The starting design is a nanobody modelled against a bacterial DUF448 domain-containing protein. Whenever binding is said to change below, that is a model's prediction about a computed structure, and nothing has been measured.

Target sequence: MSMKRAVPVRLCIGCGGRDAQSRLLRFTVGAGGTLMPGSGNGRGGYLHPQRRCVQAFATARTRFVRSLGVVVSREMRERYATLLEHSATLLP

Starting nanobody: QVQLQESGGGLVQAGGSLRLSCAASGRTFSRYIMGWFRQAPGKEREFVAAVSSNGGVSYNADSVKGRFTISRDNAKNTVSLQMNSLKPEDTAVYYCAAFLISYRRGGTKQYWGQGTQVTVSS

In silico complex, binder last:
Amino acid sequence: MSMKRAVPVRLCIGCGGRDAQSRLLRFTVGAGGTLMPGSGNGRGGYLHPQRRCVQAFATARTRFVRSLGVVVSREMRERYATLLEHSATLLP
Amino acid sequence: QVQLQESGGGLVQAGGSLRLSCAASGRTFSRYIMGWFRQAPGKEREFVAAVSSNGGVSYNADSVKGRFTISRDNAKNTVSLQMNSLKPEDTAVYYCAAFLISYRRGGTKQYWGQGTQVTVSS
Repeated sequence: MSMKRAVPVRLCIGCGGRDAQSRLLRFTVGAGGTLMPGSGNGRGGYLHPQRRCVQAFATARTRFVRSLGVVVSREMRERYATLLEHSATLLP
Repeated sequence: QVQLQESGGGLVQAGGSLRLSCAASGRTFSRYIMGWFRQAPGKEREFVAAVSSNGGVSYNADSVKGRFTISRDNAKNTVSLQMNSLKPEDTAVYYCAAFLISYRRGGTKQYWGQGTQVTVSS
């Protein structure tokens, strides 16, 4: 309570900007390259909860997203982005 | 917290159909992204299908495309998986999952049911 903790800073994989982890949506990559919201075992990434960041991630070139360390196809990224856009999770 | 309870699993012949259901307890069901996952012995849990919180968008894993359909009923707090043209490779424990993303607290909450066994005999 009284002890301050440094808030981790992460890169948004959509826009490339740095931000406090608490302001980013976390996802993990499961078997077969499927994206799941939240924390889990395995590799993951972070996105601002803004449409432009989610869309930038969905349309990014494959080379750009290889920093995740796993194969995440454009199709899987587009499916995840669309899922988020139709949920009450994104800011305008 | 939300609790999830799957039902509808069982033994079915190849080519047959099953309908899985997942009942969610608690408020705010309409804020969750809902999904179905499955896990066969010795394999990692794999994605099967997901549906947006408003029900407007859904998609399936390629392995079940055209055979499985996810749907949700926000008035009844349920999500379902209609499984048609079942194959022996669909044999697995099927899990219902709920995902809630919180802007203000940073991070995503995820909740899992206990699973229901589906066995497809050849």

Residues are numbered sequentially along each chain, without an antibody numbering scheme. The nanobody's CDR2 lies along a target helix, where Ala50, Ser52, Val57 and Tyr59 together cover the target's Arg79, Thr82, Leu83 and His86. At the helix's end, binder Ser53 and Asn54 hydrogen-bond to the target's His86 to Ala88 stretch, while Ile33 of CDR1 rests on target Leu83 and Ser87.

The target's strands meet framework Phe47 at Thr34, and CDR3's Phe99 and Ile101 at Pro37 and Leu25 respectively. Binder Ile101 and Tyr103 also reach the target loop that follows the helix. This design is the first lead, and each variant is built on and compared with the current lead.

## Variant 1: Ala50Ser and Ser53Asp

With Ala50Ser and Ser53Asp together in CDR2, computed binding goes down sharply. In the current lead, Ala50 touches target Leu83, and Ser53 hydrogen-bonds with target Ser87 and the backbone of Ala88. The variant yields no reliable bound structure, so its contacts cannot be read. A hydroxyl beside a leucine or a negative charge near backbone carbonyls could each be costly, but the two effects cannot be separated. Both changes are dropped.

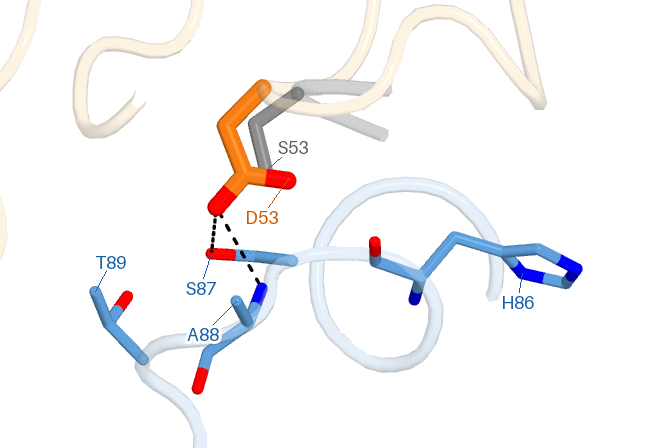
Ser53Asp beside target His86, Ser87, Ala88 and Thr89, with the old side chain in gray, the new one in orange and the target's residues in blue. Only one of the repeated predictions is pictured each time, with dashes for its possible hydrogen bonds; some don't hold up in repeat predictions, and the text doesn't count them.

## Variant 2: Thr108Val

Thr108Val, in CDR3, increases predicted affinity. Threonine only grazes target Arg26, whereas valine settles against target Pro37 and Gly38. The two side chains have nearly the same shape, so trading a hydroxyl for a methyl probably suits this nonpolar spot. Binder Ser53 also shifts a hydrogen bond from the backbone of target Ala88 to that of Ser87. Val108 joins the current lead.

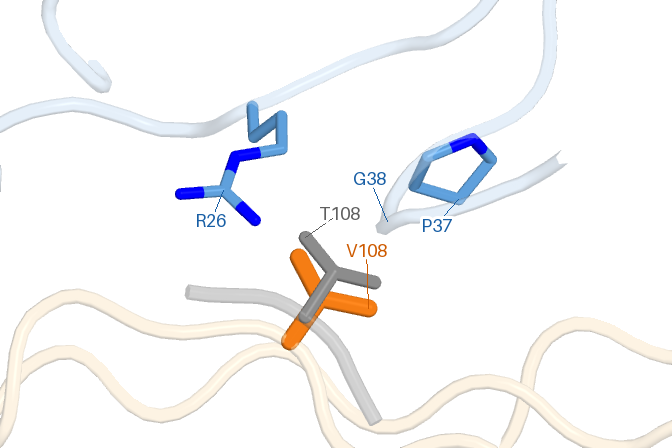
Thr108Val with target Arg26, Pro37 and Gly38.

## Variant 3: Phe99Ile

Computed binding goes down with Phe99Ile in CDR3. The phenylalanine ring spans target Met36 and Pro37, while isoleucine reaches only the proline. Hydrophobic character alone seems insufficient here without the ring's breadth, and Phe99 stays.

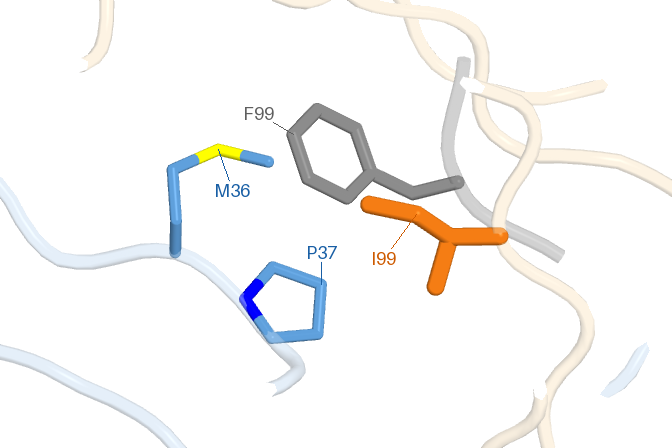
Phe99Ile with target Met36 and Pro37.

## Variant 4: Ser53Ala

Ser53Ala leaves predicted affinity about the same. Alanine gives up the hydroxyl's hydrogen bond to the backbone of target Ser87, but still lies against that residue and bonds to it through its own main chain. The hydroxyl therefore looks dispensable in this setting. With nothing gained, the current lead keeps serine.

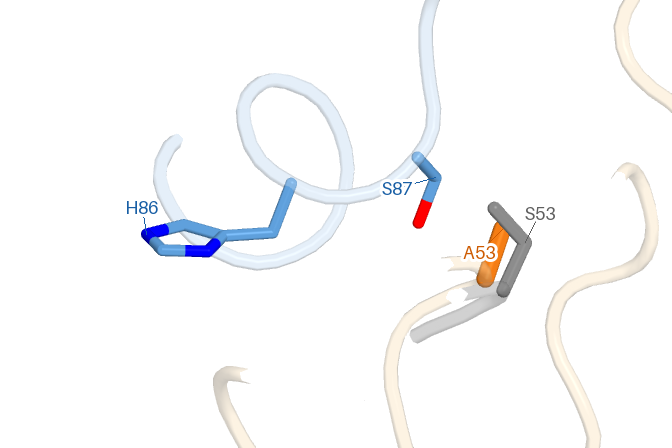
Ser53Ala with target His86 and Ser87.

## Variant 5: Ile33Tyr

Ile33Tyr, in CDR1, brings a large decrease in predicted affinity. Tyrosine keeps isoleucine's contacts with target Leu83 and Ser87 and adds Pro37 and Leu84. However, binder Asn54 loses both its hydrogen bond and its packing with target His86, and binder Val108 comes off target Pro37. The bulky ring probably props the interface open, gaining contacts at its neighbours' expense. Ile33 is retained.

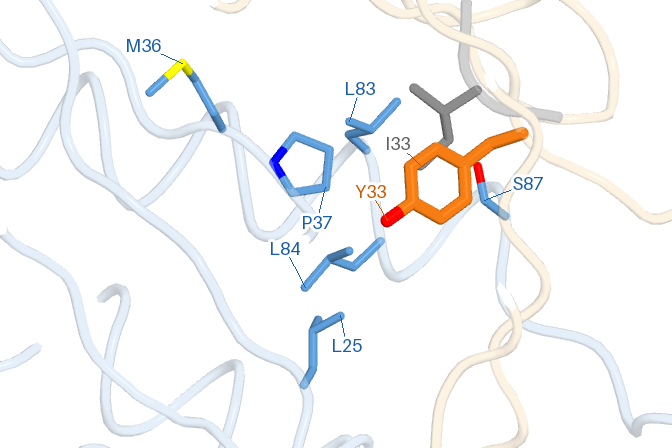
Ile33Tyr among target Leu25, Met36, Pro37, Leu83, Leu84 and Ser87.

## Variant 6: Tyr103Ile

With Tyr103Ile in CDR3, computed binding goes up. In the current lead, tyrosine contacts target Pro49 and Leu91 and hydrogen-bonds to the backbone of Thr89. Isoleucine forfeits that bond but nestles against target Pro49 and the whole run from Ala88 to Leu91. This largely nonpolar loop appears to suit a compact aliphatic side chain. Binder Tyr59 also gains a hydrogen bond to the backbone of target Arg79. Ile103 is carried forward.

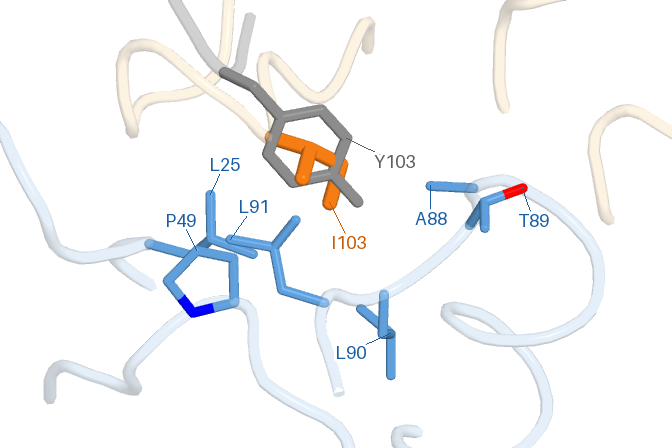
Tyr103Ile with target Leu25, Pro49 and Ala88 through Leu91.

## Variant 7: Ser102Phe

Predicted affinity decreases with Ser102Phe in CDR3. Serine just brushes target Leu25, and phenylalanine finds no lasting partner. Next door, binder Ile103 loses target Pro49. Binder Tyr59 shifts from the target's Leu83 and Arg79 backbone toward Thr34 and Leu35, and binder Lys65 comes close to the similarly charged target Arg79. The cost seems to be indirect, through a shifted pose. The variant is set aside.

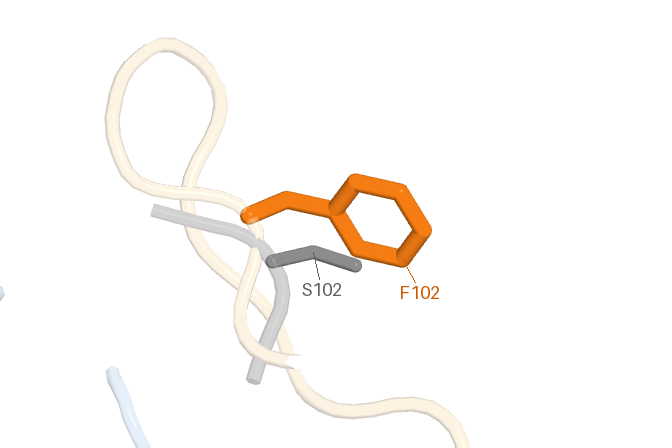
Ser102Phe, with no target residue close enough to be drawn.

## Variant 8: Ser53Gly

Ser53Gly makes computed binding go down. In the current lead, serine hydrogen-bonds to target His86 and Ser87 and packs against the latter, while glycine hardly meets either. Binder Asn54 also loses its hydrogen bonds and packing with target His86. Since alanine was tolerated, the likely need is for a small side chain that supplies contact and restrains the turn. Ser53 remains.

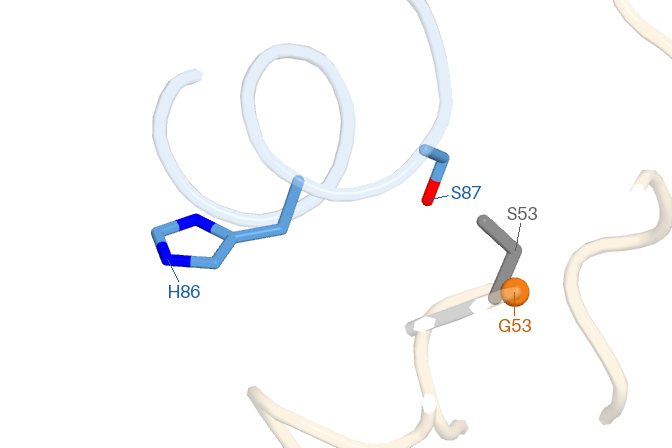
Ser53Gly with target His86 and Ser87.

## Variant 9: Ile101Leu

Predicted affinity increases when CDR3 takes Ile101Leu. Isoleucine rests on target Leu25, whereas leucine contacts target Pro37 and Leu84. Size and hydrophobicity are unchanged, so the gain probably comes from shape: branching one carbon farther out lets leucine bridge the target's strand and helix. Leu101 enters the current lead.

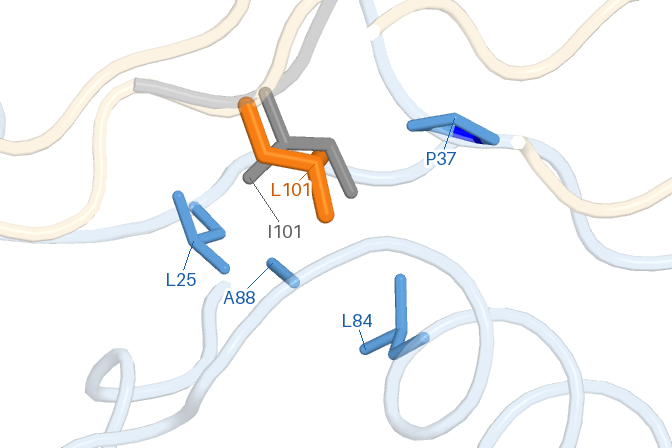
Ile101Leu with target Leu25, Pro37, Leu84 and Ala88.

## Variant 10: Ala50Trp

Computed binding holds roughly steady with Ala50Trp. Alanine now touches target Met36, and tryptophan reaches target Arg79 and Leu83 instead. Binder Tyr59 trades target Leu83 for Met76, and binder Gln110 gains a hydrogen bond to the backbone of target Pro37. Meanwhile, binder Phe47 and Leu101 lose target Met36 and Pro37 respectively. There is room for a large ring, but the gains and losses seem to cancel, and the change is not kept.

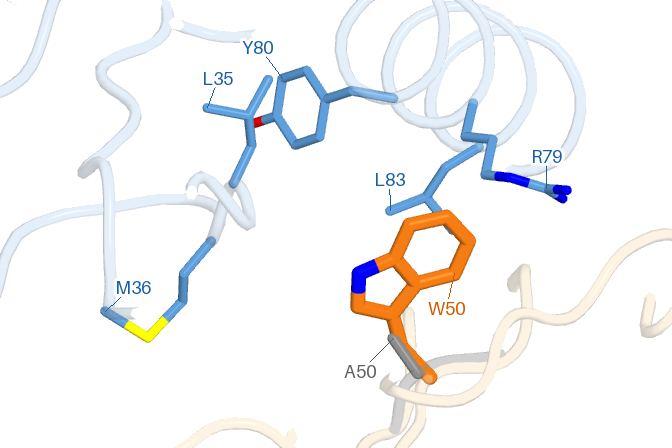
Ala50Trp with target Leu35, Met36, Arg79, Tyr80 and Leu83.

## Variant 11: Val108Ala

Val108Ala decreases predicted affinity. Valine covers target Leu25, Pro37 and Gly38, while alanine only skims Gly38, and binder Ala50 also loses target Met36. Taken with the earlier threonine, this suggests that the site needs both nonpolar character and enough volume. Val108 stays.

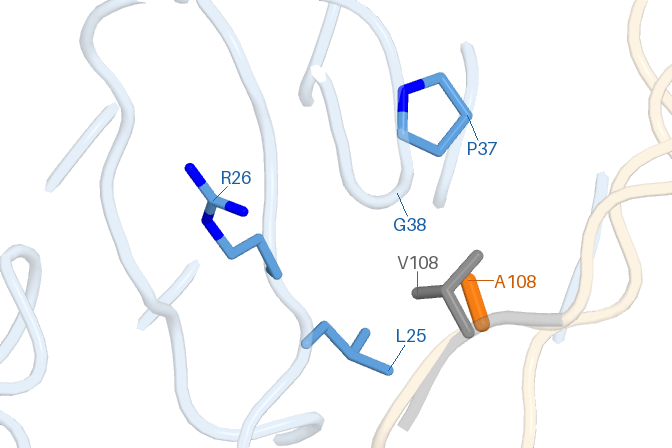
Val108Ala with target Leu25, Arg26, Pro37 and Gly38.

## Variant 12: Ile33Met

For Ile33Met, computed binding goes down. Methionine retains isoleucine's contacts with target Leu83 and Ser87 and adds Pro37, while binder Leu101 picks up target Ala88. These contacts do not explain the decline. One possibility, consistent with the tyrosine result, is that a short, branched side chain fits this site better than a longer one. The current lead keeps Ile33.

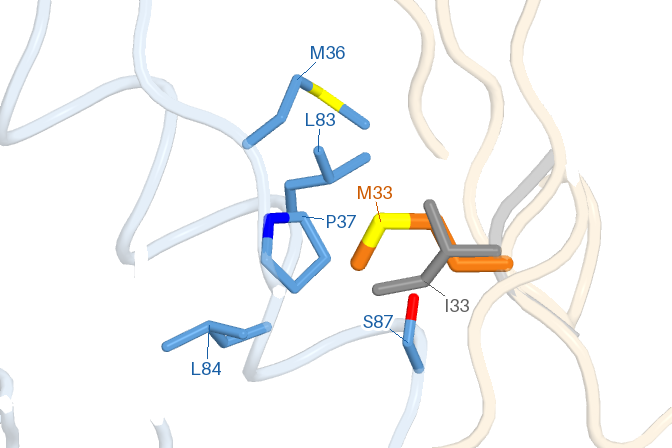
Ile33Met with target Met36, Pro37, Leu83, Leu84 and Ser87.

## Variant 13: Ser52Gly and Ser102Pro

Pairing Ser52Gly in CDR2 with Ser102Pro in CDR3 decreases predicted affinity steeply. Ser52 lies against target His86, whereas glycine makes only glancing contact with target Leu83 and Ser87. Pro102 loses serine's faint touch on target Leu25. Their neighbours suffer too: binder Asn54 loses its main-chain hydrogen bond with target His86, and binder Ile103 leaves target Pro49 and Leu91. Glycine may loosen one loop while proline bends the other, but neither can be singled out. Both are discarded.

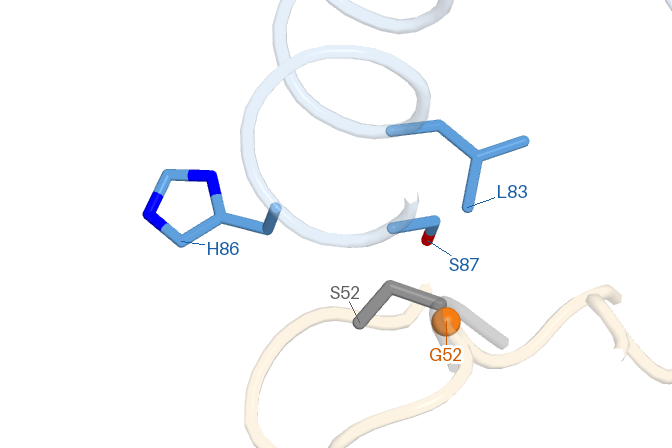
Ser52Gly with target Leu83, His86 and Ser87.

## Variant 14: Tyr59Asn

Tyr59Asn, in CDR2, makes little difference to computed binding. Tyrosine hydrogen-bonds to the backbone of target Leu35 and lies on Arg79 and Leu83, while asparagine keeps only the Arg79 contact. The tyrosine's partners have shifted from variant to variant, which may mean that none is worth much. The current lead is unchanged.

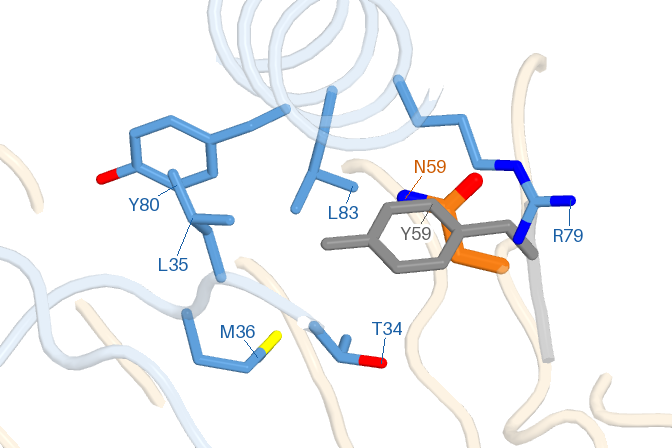
Tyr59Asn with target Thr34, Leu35, Met36, Arg79, Tyr80 and Leu83.

## Variant 15: Ala50Leu and Ser102Phe

When Ala50Leu is combined with Ser102Phe, computed binding goes up. Leucine extends alanine's contact with target Met36 to include Pro37, while Phe102, like serine, merely grazes target Leu25. Binder Ile33, Glu44 and Tyr59 gain target Pro37, Asn41 and Met76 respectively, although binder Phe99 loses target Met36 and binder Leu101 loses target Pro37.

A medium-sized hydrophobic residue is a plausible match for the target's methionine and proline. Still, Leu50 is not tested alone, and the unfavorable result for Phe102 alone came from an earlier lead, so credit belongs to the pair. Both are carried forward.

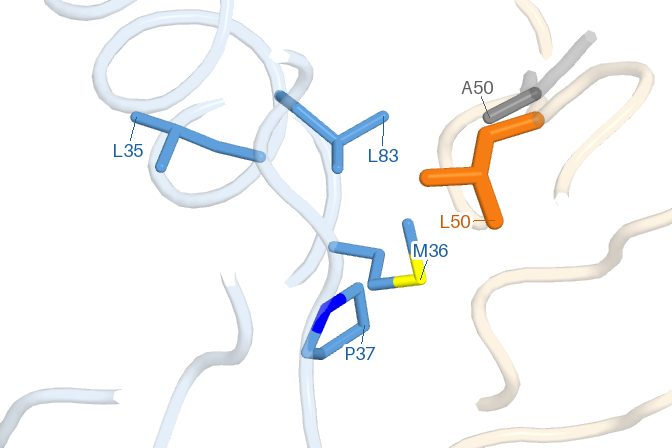
Ala50Leu with target Leu35, Met36, Pro37 and Leu83.

## Variant 16: Ser52Glu

Ser52Glu leads to a decrease in predicted affinity. Glutamate contacts target His86, as serine does, but the surrounding packing rearranges. Binder Leu50, Phe99 and Gln110 gain contacts, while binder Ile33, Glu44 and Phe47 lose target Pro37, Asn41 and Met36 respectively. The contacts offer no clear cause, though a long, charged side chain may be hard to accommodate against the helix. Ser52 is retained.

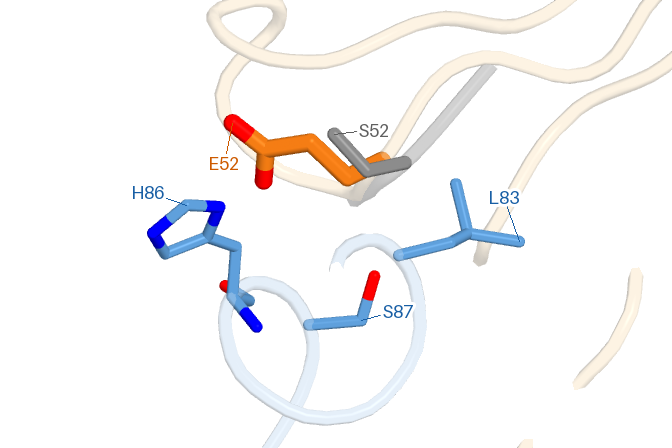
Ser52Glu with target Leu83, His86 and Ser87.

## Variant 17: Arg104Ser

Predicted affinity is essentially unchanged by Arg104Ser in CDR3. Neither side chain holds a steady contact with the target, which probably explains why removing the charge matters so little. Arg104 stays.

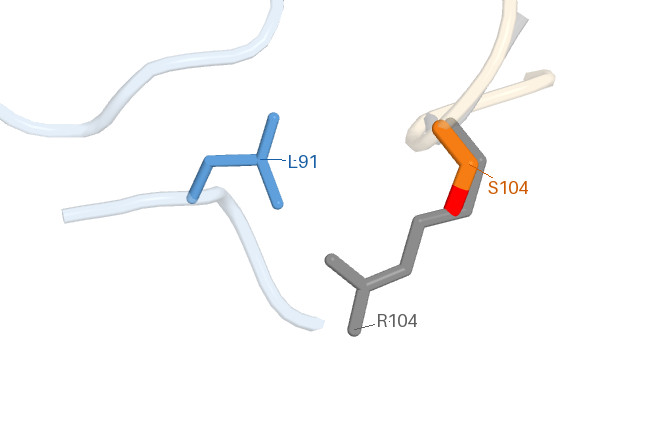
Arg104Ser with target Leu91.

## The resulting design

The best design overall is variant 15, which carries Ala50Leu, Ile101Leu, Ser102Phe, Tyr103Ile and Thr108Val. Its computed binding is far above that of the starting design, and its interface is predicted with confidence.

Final nanobody: QVQLQESGGGLVQAGGSLRLSCAASGRTFSRYIMGWFRQAPGKEREFVALVSSNGGVSYNADSVKGRFTISRDNAKNTVSLQMNSLKPEDTAVYYCAAFLLFIRRGGVKQYWGQGTQVTVSS

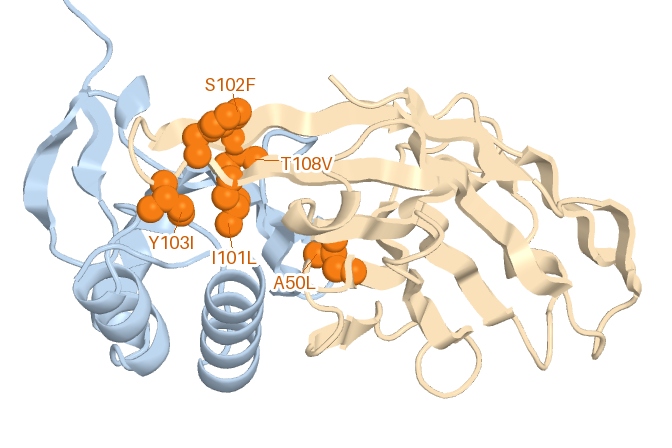
The whole final complex, with the target in pale blue, the binder in pale orange and the side chains that differ from the start as orange spheres.

## What this target wants

The predictions favor closely fitted nonpolar side chains across the target's strands, helix and following loop. In CDR3, that means a broad ring at Phe99 over target Pro37, Leu101 against target Leu84, and Ile103 among target Pro49, Ala88, Leu90 and Leu91. Val108 supplies the nonpolar volume needed beside target Leu25 and Gly38. Binder Ile33 is preferred over target Leu83 and Ser87, and binder Leu50 covers target Met36 and Pro37, with its benefit seen only alongside Phe102.

At the end of the target helix, the predictions favor a CDR2 turn with serine at 52, serine or alanine at 53, and Asn54 hydrogen-bonded to target His86. Binder positions 59 and 104 look more forgiving, each accepting a smaller polar residue.

The changes to avoid are longer or bulkier residues at binder position 33, smaller ones at 99 or 108, glycine at 53 and glutamate at 52. The pairs Ser50 with Asp53 and Gly52 with Pro102 are also strongly disfavored. Extra contacts at one position do not ensure higher predicted affinity, so each change is best judged together with what happens to its neighbours.